# Mutating a nanobody against an ACB domain-containing protein

The starting design is a 119-residue nanobody that meets its target, a eukaryotic ACB domain-containing protein, through all three CDR loops and a little framework. Every structure and binding effect here is a computational prediction, with nothing measured.

Target: MPKTFEEAAAAIKDWNPTNQPSNDDKLTIYALYKQATVGDNNTPRPGMFDLTGKAKHDAWTAKKGLSQEDAKAAYVAEVERQMSVYQ

Starting nanobody: QVQLVESGGGLVQAGGSLRLSCAASGSISNVFADGWYRQAPGKQRELVAAITVDGNTVYADSVKGRFTISRDNAKNTVYLQMNSLKPGDTAVYYCNLQLFLNYRFTNYWGQGTQVTVSS

Predicted starting complex, target first:
Amino acid sequence: MPKTFEEAAAAIKDWNPTNQPSNDDKLTIYALYKQATVGDNNTPRPGMFDLTGKAKHDAWTAKKGLSQEDAKAAYVAEVERQMSVYQ
Amino acid sequence: QVQLVESGGGLVQAGGSLRLSCAASGSISNVFADGWYRQAPGKQRELVAAITVDGNTVYADSVKGRFTISRDNAKNTVYLQMNSLKPGDTAVYYCNLQLFLNYRFTNYWGQGTQVTVSS
């Protein structure tokens, strides 16, 4: 049976694969989680020297327009994909 | 539990060079980025340079062309090569490590290493 959004979030909480996900994959899960729980990103973009903050902001902004319902479904699928790929 | 240990600071004449190192130890997984920050007395801490594990870099304008950040991903060690040092580079330099754990990013900071540039 497919995971619920809450089950996927719980599953990833203690997930620590030997193969670490790429930074892009780390950002994808983050962005879908924020879109699913908050919706569109309306926060100001961090300054140019906050490299991590910019990456997080831009990844979440790229999900703008995806409904929270669709973002939850995409999050579950992405968690399952990453847990299959990274072991 | 991550510990960061900076080394390579010291006293150097203007125009000289130093190479800073920051070794991370402990339970290190999901590294996203490393950075070097500096703080002179009475001033706010400022970013000097940062690097992601994928190799993307950013530099403060005041150090571009003089400083080079690099990272040994296998050793979880970040370096700052500082050339053409100026008295204005005098500061305590701090290493920063950023991890992505679950959907959260976590920061660790070193204790700092003093760099003093004499004229």

Numbering is sequential along each chain, with no antibody scheme. In CDR1, S29, N30 and V31 hydrogen-bond to the target around N16, Q20 and K26, while F32 rests on target N23, L27, T52 and A55. The nanobody's L47 and V58 cover target F49. CDR3 lays F100, Y103 and F105 against the target's helices.

## Step 1: S29L

S29L leaves computed binding about level. The CDR1 serine's hydrogen bond to target N16 becomes a packing contact, and neighboring N30 loses its backbone bond to target K26. The new packing may offset those losses, but the starting sequence remains the working design.

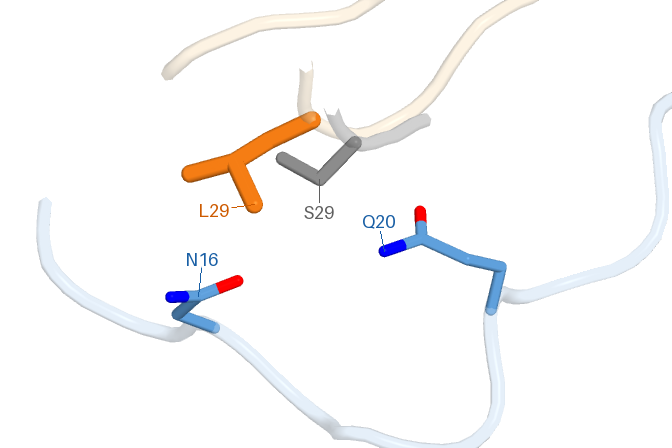
S29L beside target N16 and Q20, with the old side chain gray, the new one orange and target residues blue. Only one of the repeated predictions is pictured each time, with dashes for its possible hydrogen bonds; the discussion ignores those that don't recur across predictions.

## Step 2: N56I and N107D

This pair comes out behind in the prediction. Neither position, in CDR2 and CDR3 respectively, touches the target steadily before or after. Yet CDR1 loses backbone bonds to target Q20 and K26 and packing on A55, suggesting an indirect effect of either mutation or both.

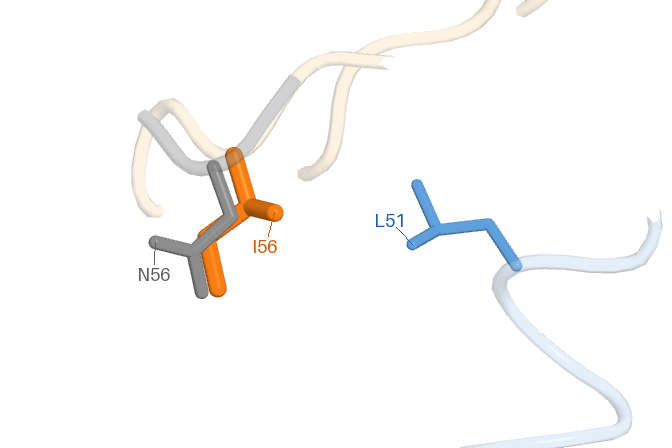
N56I with target L51.

## Step 3: D54N

Computed binding goes down with D54N. The CDR2 aspartate packs on target N23, whereas the neutral asparagine finds no steady partner. The nanobody's Y103 gains contacts with target W15, I29 and Q82, but these apparently cannot make up for CDR1 losing bonds to target N16 and Q20.

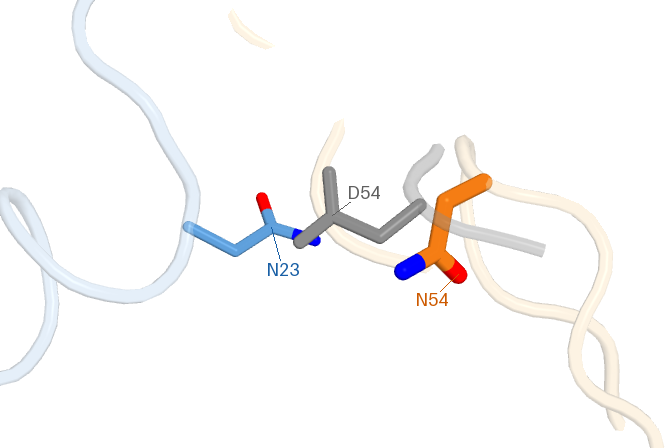
D54N with target N23.

## Step 4: I51M

The calculation disfavors I51M. Neither side chain at this CDR2 position makes steady target contact, so methionine may act by changing the nanobody's own packing. Some contacts appear elsewhere, but N30 loses its backbone bonds to target Q20 and K26, and F100 leaves target Y30.

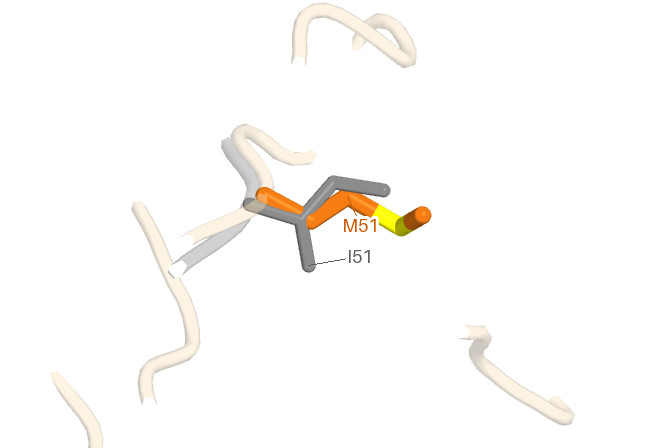
I51M, with no target residue near enough to draw.

## Step 5: T52D

T52D comes out far behind in the prediction. The nanobody's CDR2 threonine only grazes target N23 and L51, yet with aspartate the complex cannot be placed reliably. A charge beside leucine may be costly, though such light contacts hardly explain so large an effect.

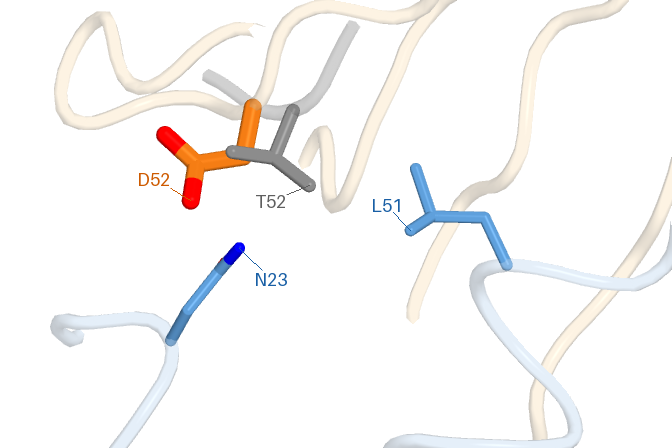
Nanobody T52D with target N23 and L51.

## Step 6: F32Q and Y103V

Together these send computed binding sharply down. F32 had packed on target N23, L27, T52 and A55, and Y103 on target Y33. With both rings gone, no dependable pose emerges. Lost aromatic surface is a plausible cause, but this step cannot divide the blame.

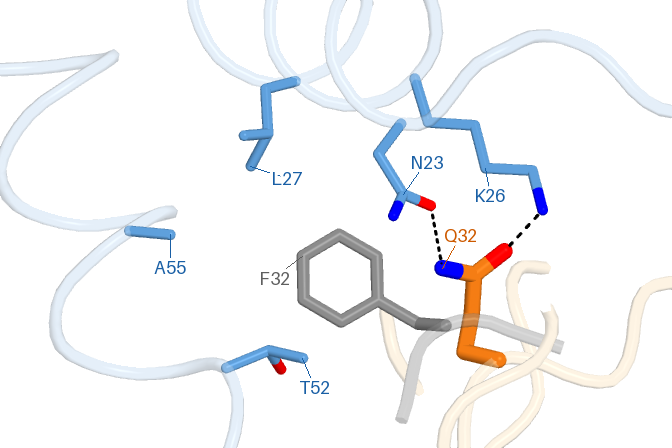
F32Q with target N23, K26, L27, T52 and A55.

## Step 7: L101P

The calculation strongly favors L101P, which becomes the working design. The CDR3 leucine had no steady contact, and proline merely brushes target Q20 and K26, but the whole pose shifts. CDR1 gives up bonds to target N16, Q20 and K26, while V31 gains a backbone bond to target N23 and F32 reaches target L51.

Proline restricts the backbone, so it may hold CDR3 in a shape that seats its neighbors well. In this pose N102 bonds to target Q20, and Y103 nestles among target I12, W15, P21, K26 and I29, with a hydrogen bond to Q82.

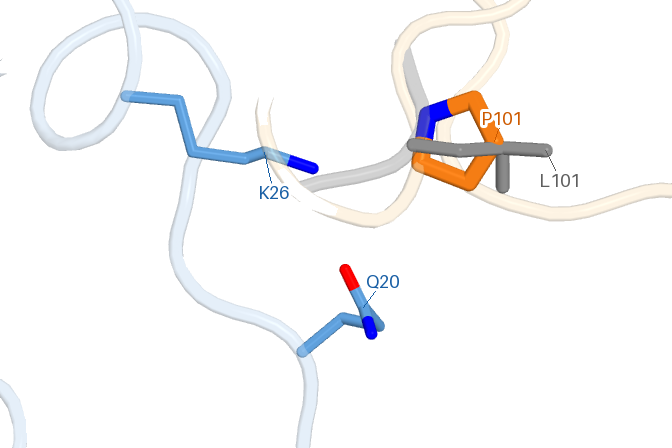
L101P near target Q20 and K26, with the old nanobody laid onto the new pose.

## Step 8: Y103F

Y103F falls behind the working design in the prediction. Phenylalanine keeps all the ring's packing but lacks the hydroxyl that bonds to target Q82. With little else changed, that bond probably matters.

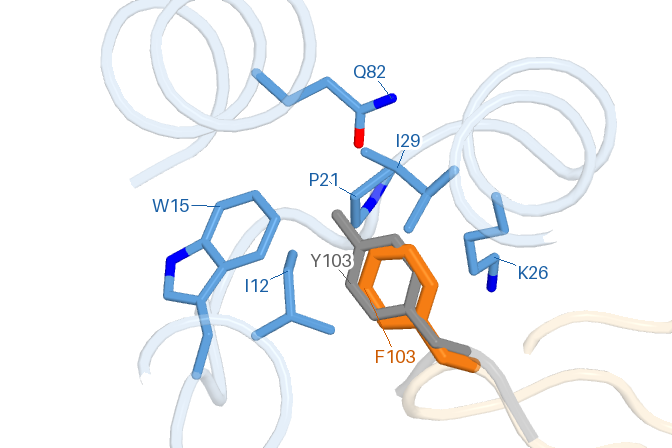
Y103F among target I12, W15, P21, K26, I29 and Q82.

## Step 9: Y103G

Computed binding drops steeply with Y103G. Glycine loses the bond to target Q82 and is left skimming I12 and I29. The pose shifts, CDR1 rearranges its hydrogen bonds, and F32 slips off target L51 and A55. The ring seems to anchor more than its own surroundings.

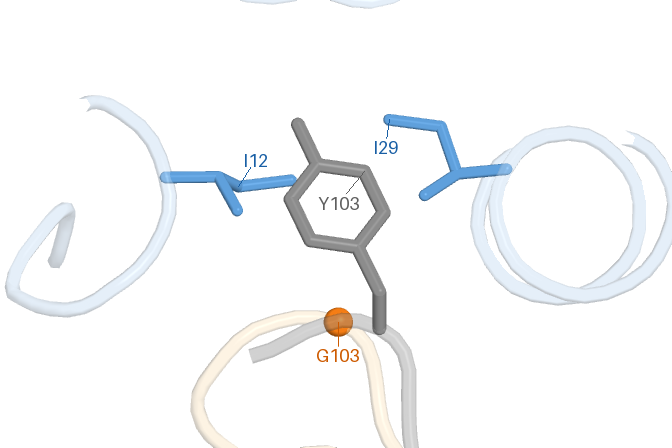
Y103G near target I12 and I29, with the old nanobody laid onto the new pose.

## Step 10: N102F

N102F is heavily disfavored by the calculation. Phenylalanine packs on target N16 and Q20 and keeps the backbone bond to Q20, but cannot make asparagine's side-chain bond. Y103 also loses target P21, and F105 loses target L27. This polar target loop appears to prefer a hydrogen-bonding partner to bulk.

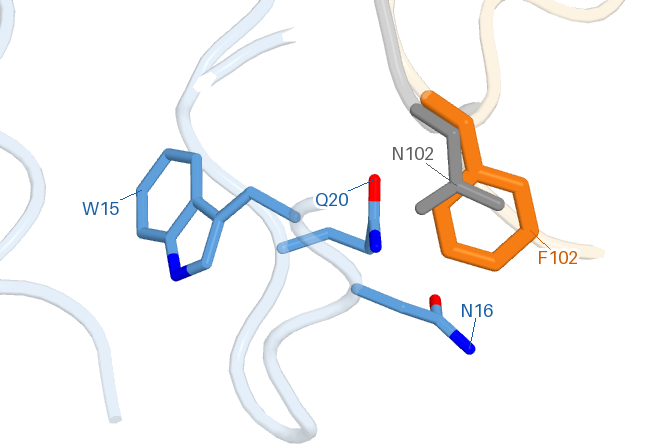
N102F with target W15, N16 and Q20.

## Step 11: Y103D

The prediction puts Y103D far behind, with no trustworthy pose. Aspartate is presumably too short to replace tyrosine's packing and its bond to target Q82, and it brings a charge to the greasy surface of target I12, W15 and I29.

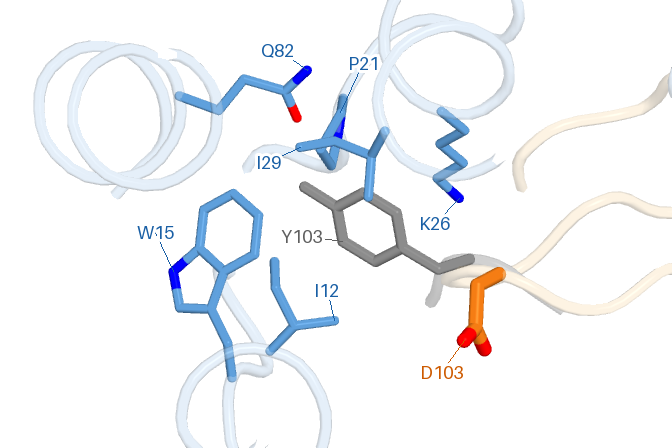
Y103D with target I12, W15, P21, K26, I29 and Q82.

## Step 12: Q98I

Computed binding goes up with Q98I, and it joins L101P in the working design. Both side chains at this CDR3 position pack on target T52, so the contacts alone don't explain the gain. Isoleucine may suit threonine's methyl group better than a flexible, polar glutamine does.

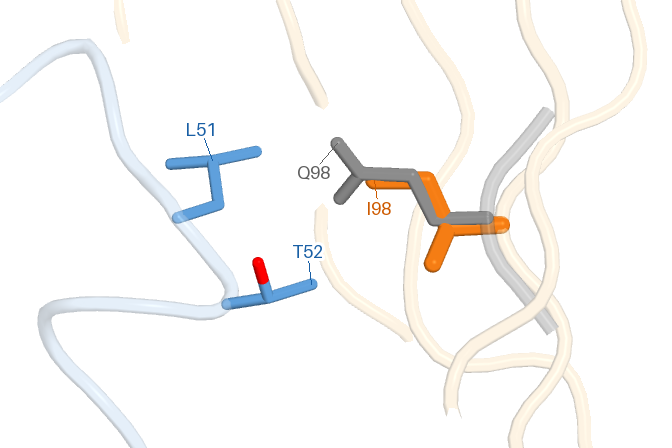
Q98I with target L51 and T52.

## Step 13: Y103V

On its own, Y103V comes out far behind in the prediction. Valine is hydrophobic but short, just grazing target I12 and missing W15, K26, I29 and Q82. P101 gains a backbone bond to target K26, while N102 loses its hold on target Q20. Hydrophobicity without reach seems insufficient.

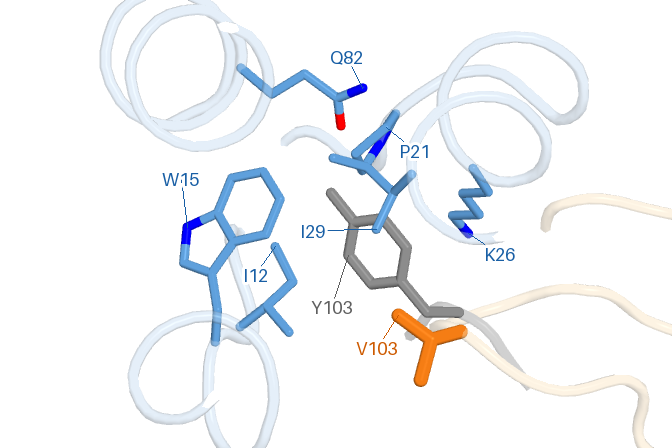
Y103V with target I12, W15, P21, K26, I29 and Q82.

## Step 14: F32P

The calculation strongly disfavors F32P and settles on no reliable pose. Proline removes the ring that covers target L51, T52 and A55, and it may also distort CDR1.

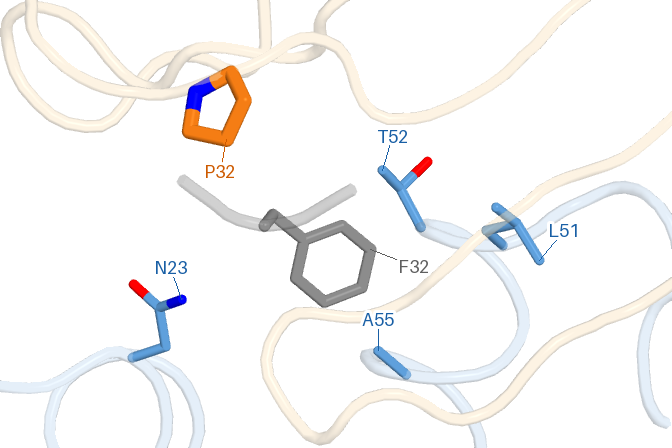
F32P with target N23, L51, T52 and A55, the variant laid onto the earlier pose.

## Step 15: F100D

With F100D, computed binding falls a long way. The CDR3 phenylalanine packs on target N23, K26 and L27 and bonds to K26 through its backbone, while the aspartate variant has no convincing placement. An acid near lysine might look attractive, but this spot seems to need nonpolar surface against the leucine and the lysine's carbon chain.

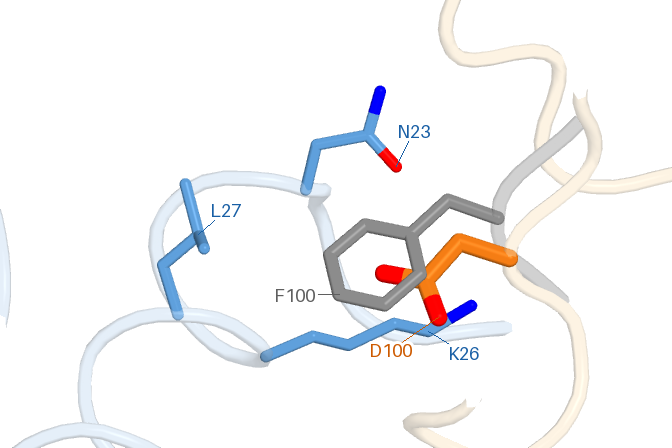
F100D with target N23, K26 and L27.

## Step 16: F32V

F32V also lands far behind in the prediction. Valine loses the packing on target L51, T52 and A55 and only brushes N23. Since valine lacks proline's severe backbone constraint, the missing ring is the simplest explanation for both results.

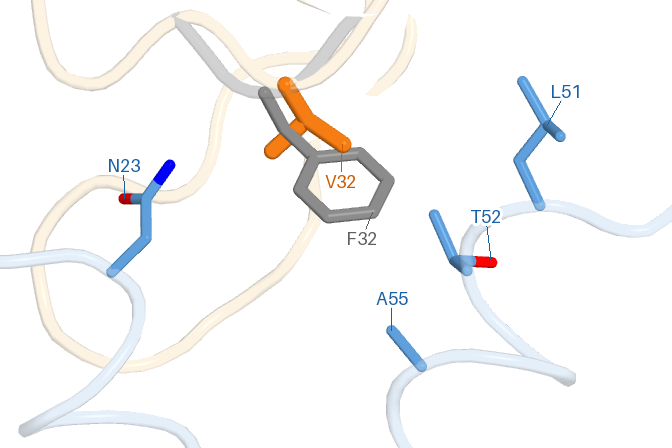
F32V with target N23, L51, T52 and A55.

## Step 17: N30S and Y59F

This pair comes out ahead in the prediction, and both enter the working design. In CDR1, N30's bond to the backbone of target P21 gives way to a serine bond to target K26. N102 gains a bond to target N16. CDR2 position 59 skims target F49 with either ring. The visible changes lie nearer S30, but neither mutation is tested alone, so the credit stays open.

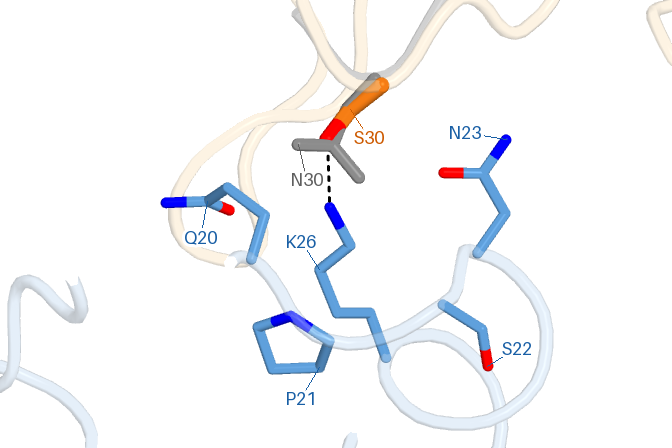
N30S with target Q20, P21, S22, N23 and K26.

## Step 18: F59I and Y103N

Computed binding goes far down with this pair. Position 59 still only skims target F49. N103 keeps packing on target K26 but loses I12, W15, I29 and the Q82 bond, and N102 lets go of target N16 and Q20. This resembles other losses of the ring at 103, although F59I may contribute.

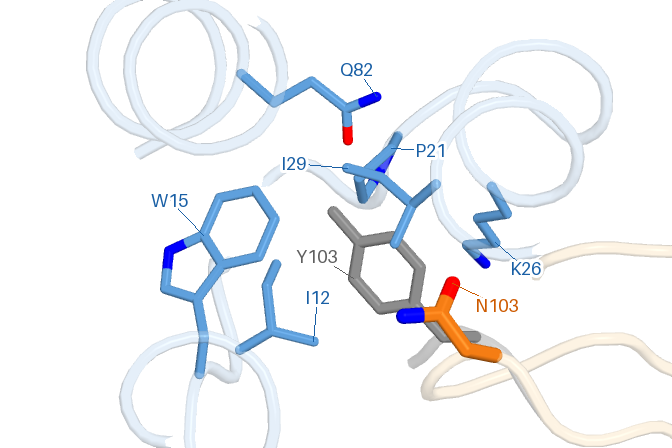
Y103N with target I12, W15, P21, K26, I29 and Q82.

## Step 19: F59V and F105S

The calculation weighs heavily against these mutations. V59 has no steady contact, and neighboring V58 comes off target F49. In CDR3, S105 keeps target T52 but loses K56. Elsewhere I98 slides from target T52 to L51, N102 loses target N16, and the nanobody's D54 nears the like-charged target D24. Shrinking either ring could be responsible.

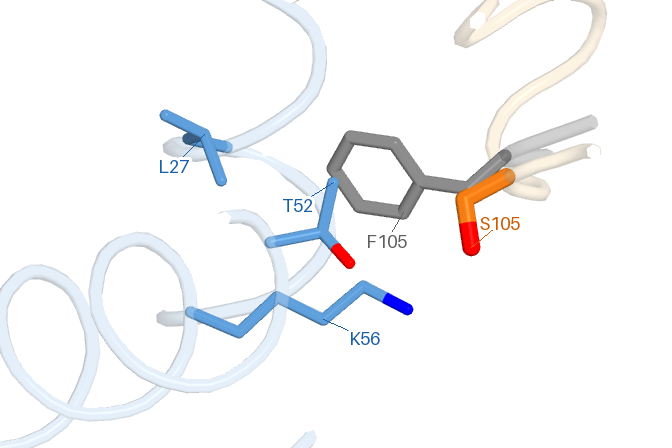
F105S with target L27, T52 and K56.

## The resulting design

The best design overall carries N30S, Y59F, Q98I and L101P. Its computed binding is far above the start, and its interface is predicted with confidence.

Final nanobody: QVQLVESGGGLVQAGGSLRLSCAASGSISSVFADGWYRQAPGKQRELVAAITVDGNTVFADSVKGRFTISRDNAKNTVYLQMNSLKPGDTAVYYCNLILFPNYRFTNYWGQGTQVTVSS

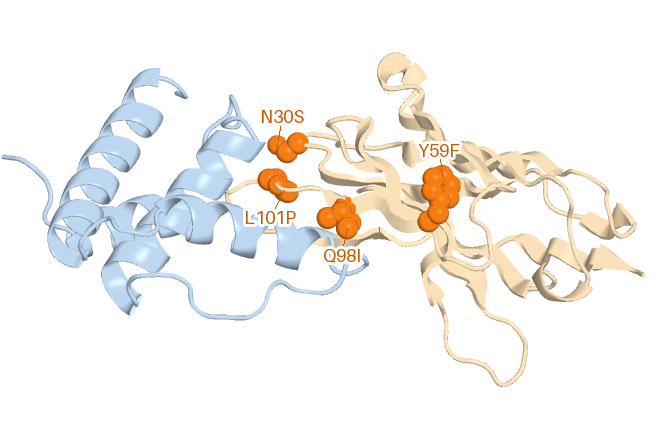
The final complex, with the target pale blue, the nanobody pale orange and the mutated side chains as orange spheres.

## What this target wants

The predictions favor aromatic anchors on the target's helices. Nanobody position 103 wants tyrosine, with its ring on target I12, W15, K26 and I29 and its hydroxyl at Q82. F32 covers target L51, T52 and A55, and F100 covers target N23, K26 and L27. F105, on target T52 and K56, looks worth keeping, though it is only changed in a pair.

Around these, the calculation favors proline at 101, probably for loop shape, isoleucine at 98 against target T52, and a polar N102 facing target N16 and Q20. S30 and F59 are favored as a pair, and hydrophobic L47 and V58 cover target F49.

The predictions argue against shrinking the anchors, adding bulk at 102, or putting aspartate at nanobody positions 52, 100 or 103. Positions with little direct contact also deserve care, since changing them can move computed binding either way.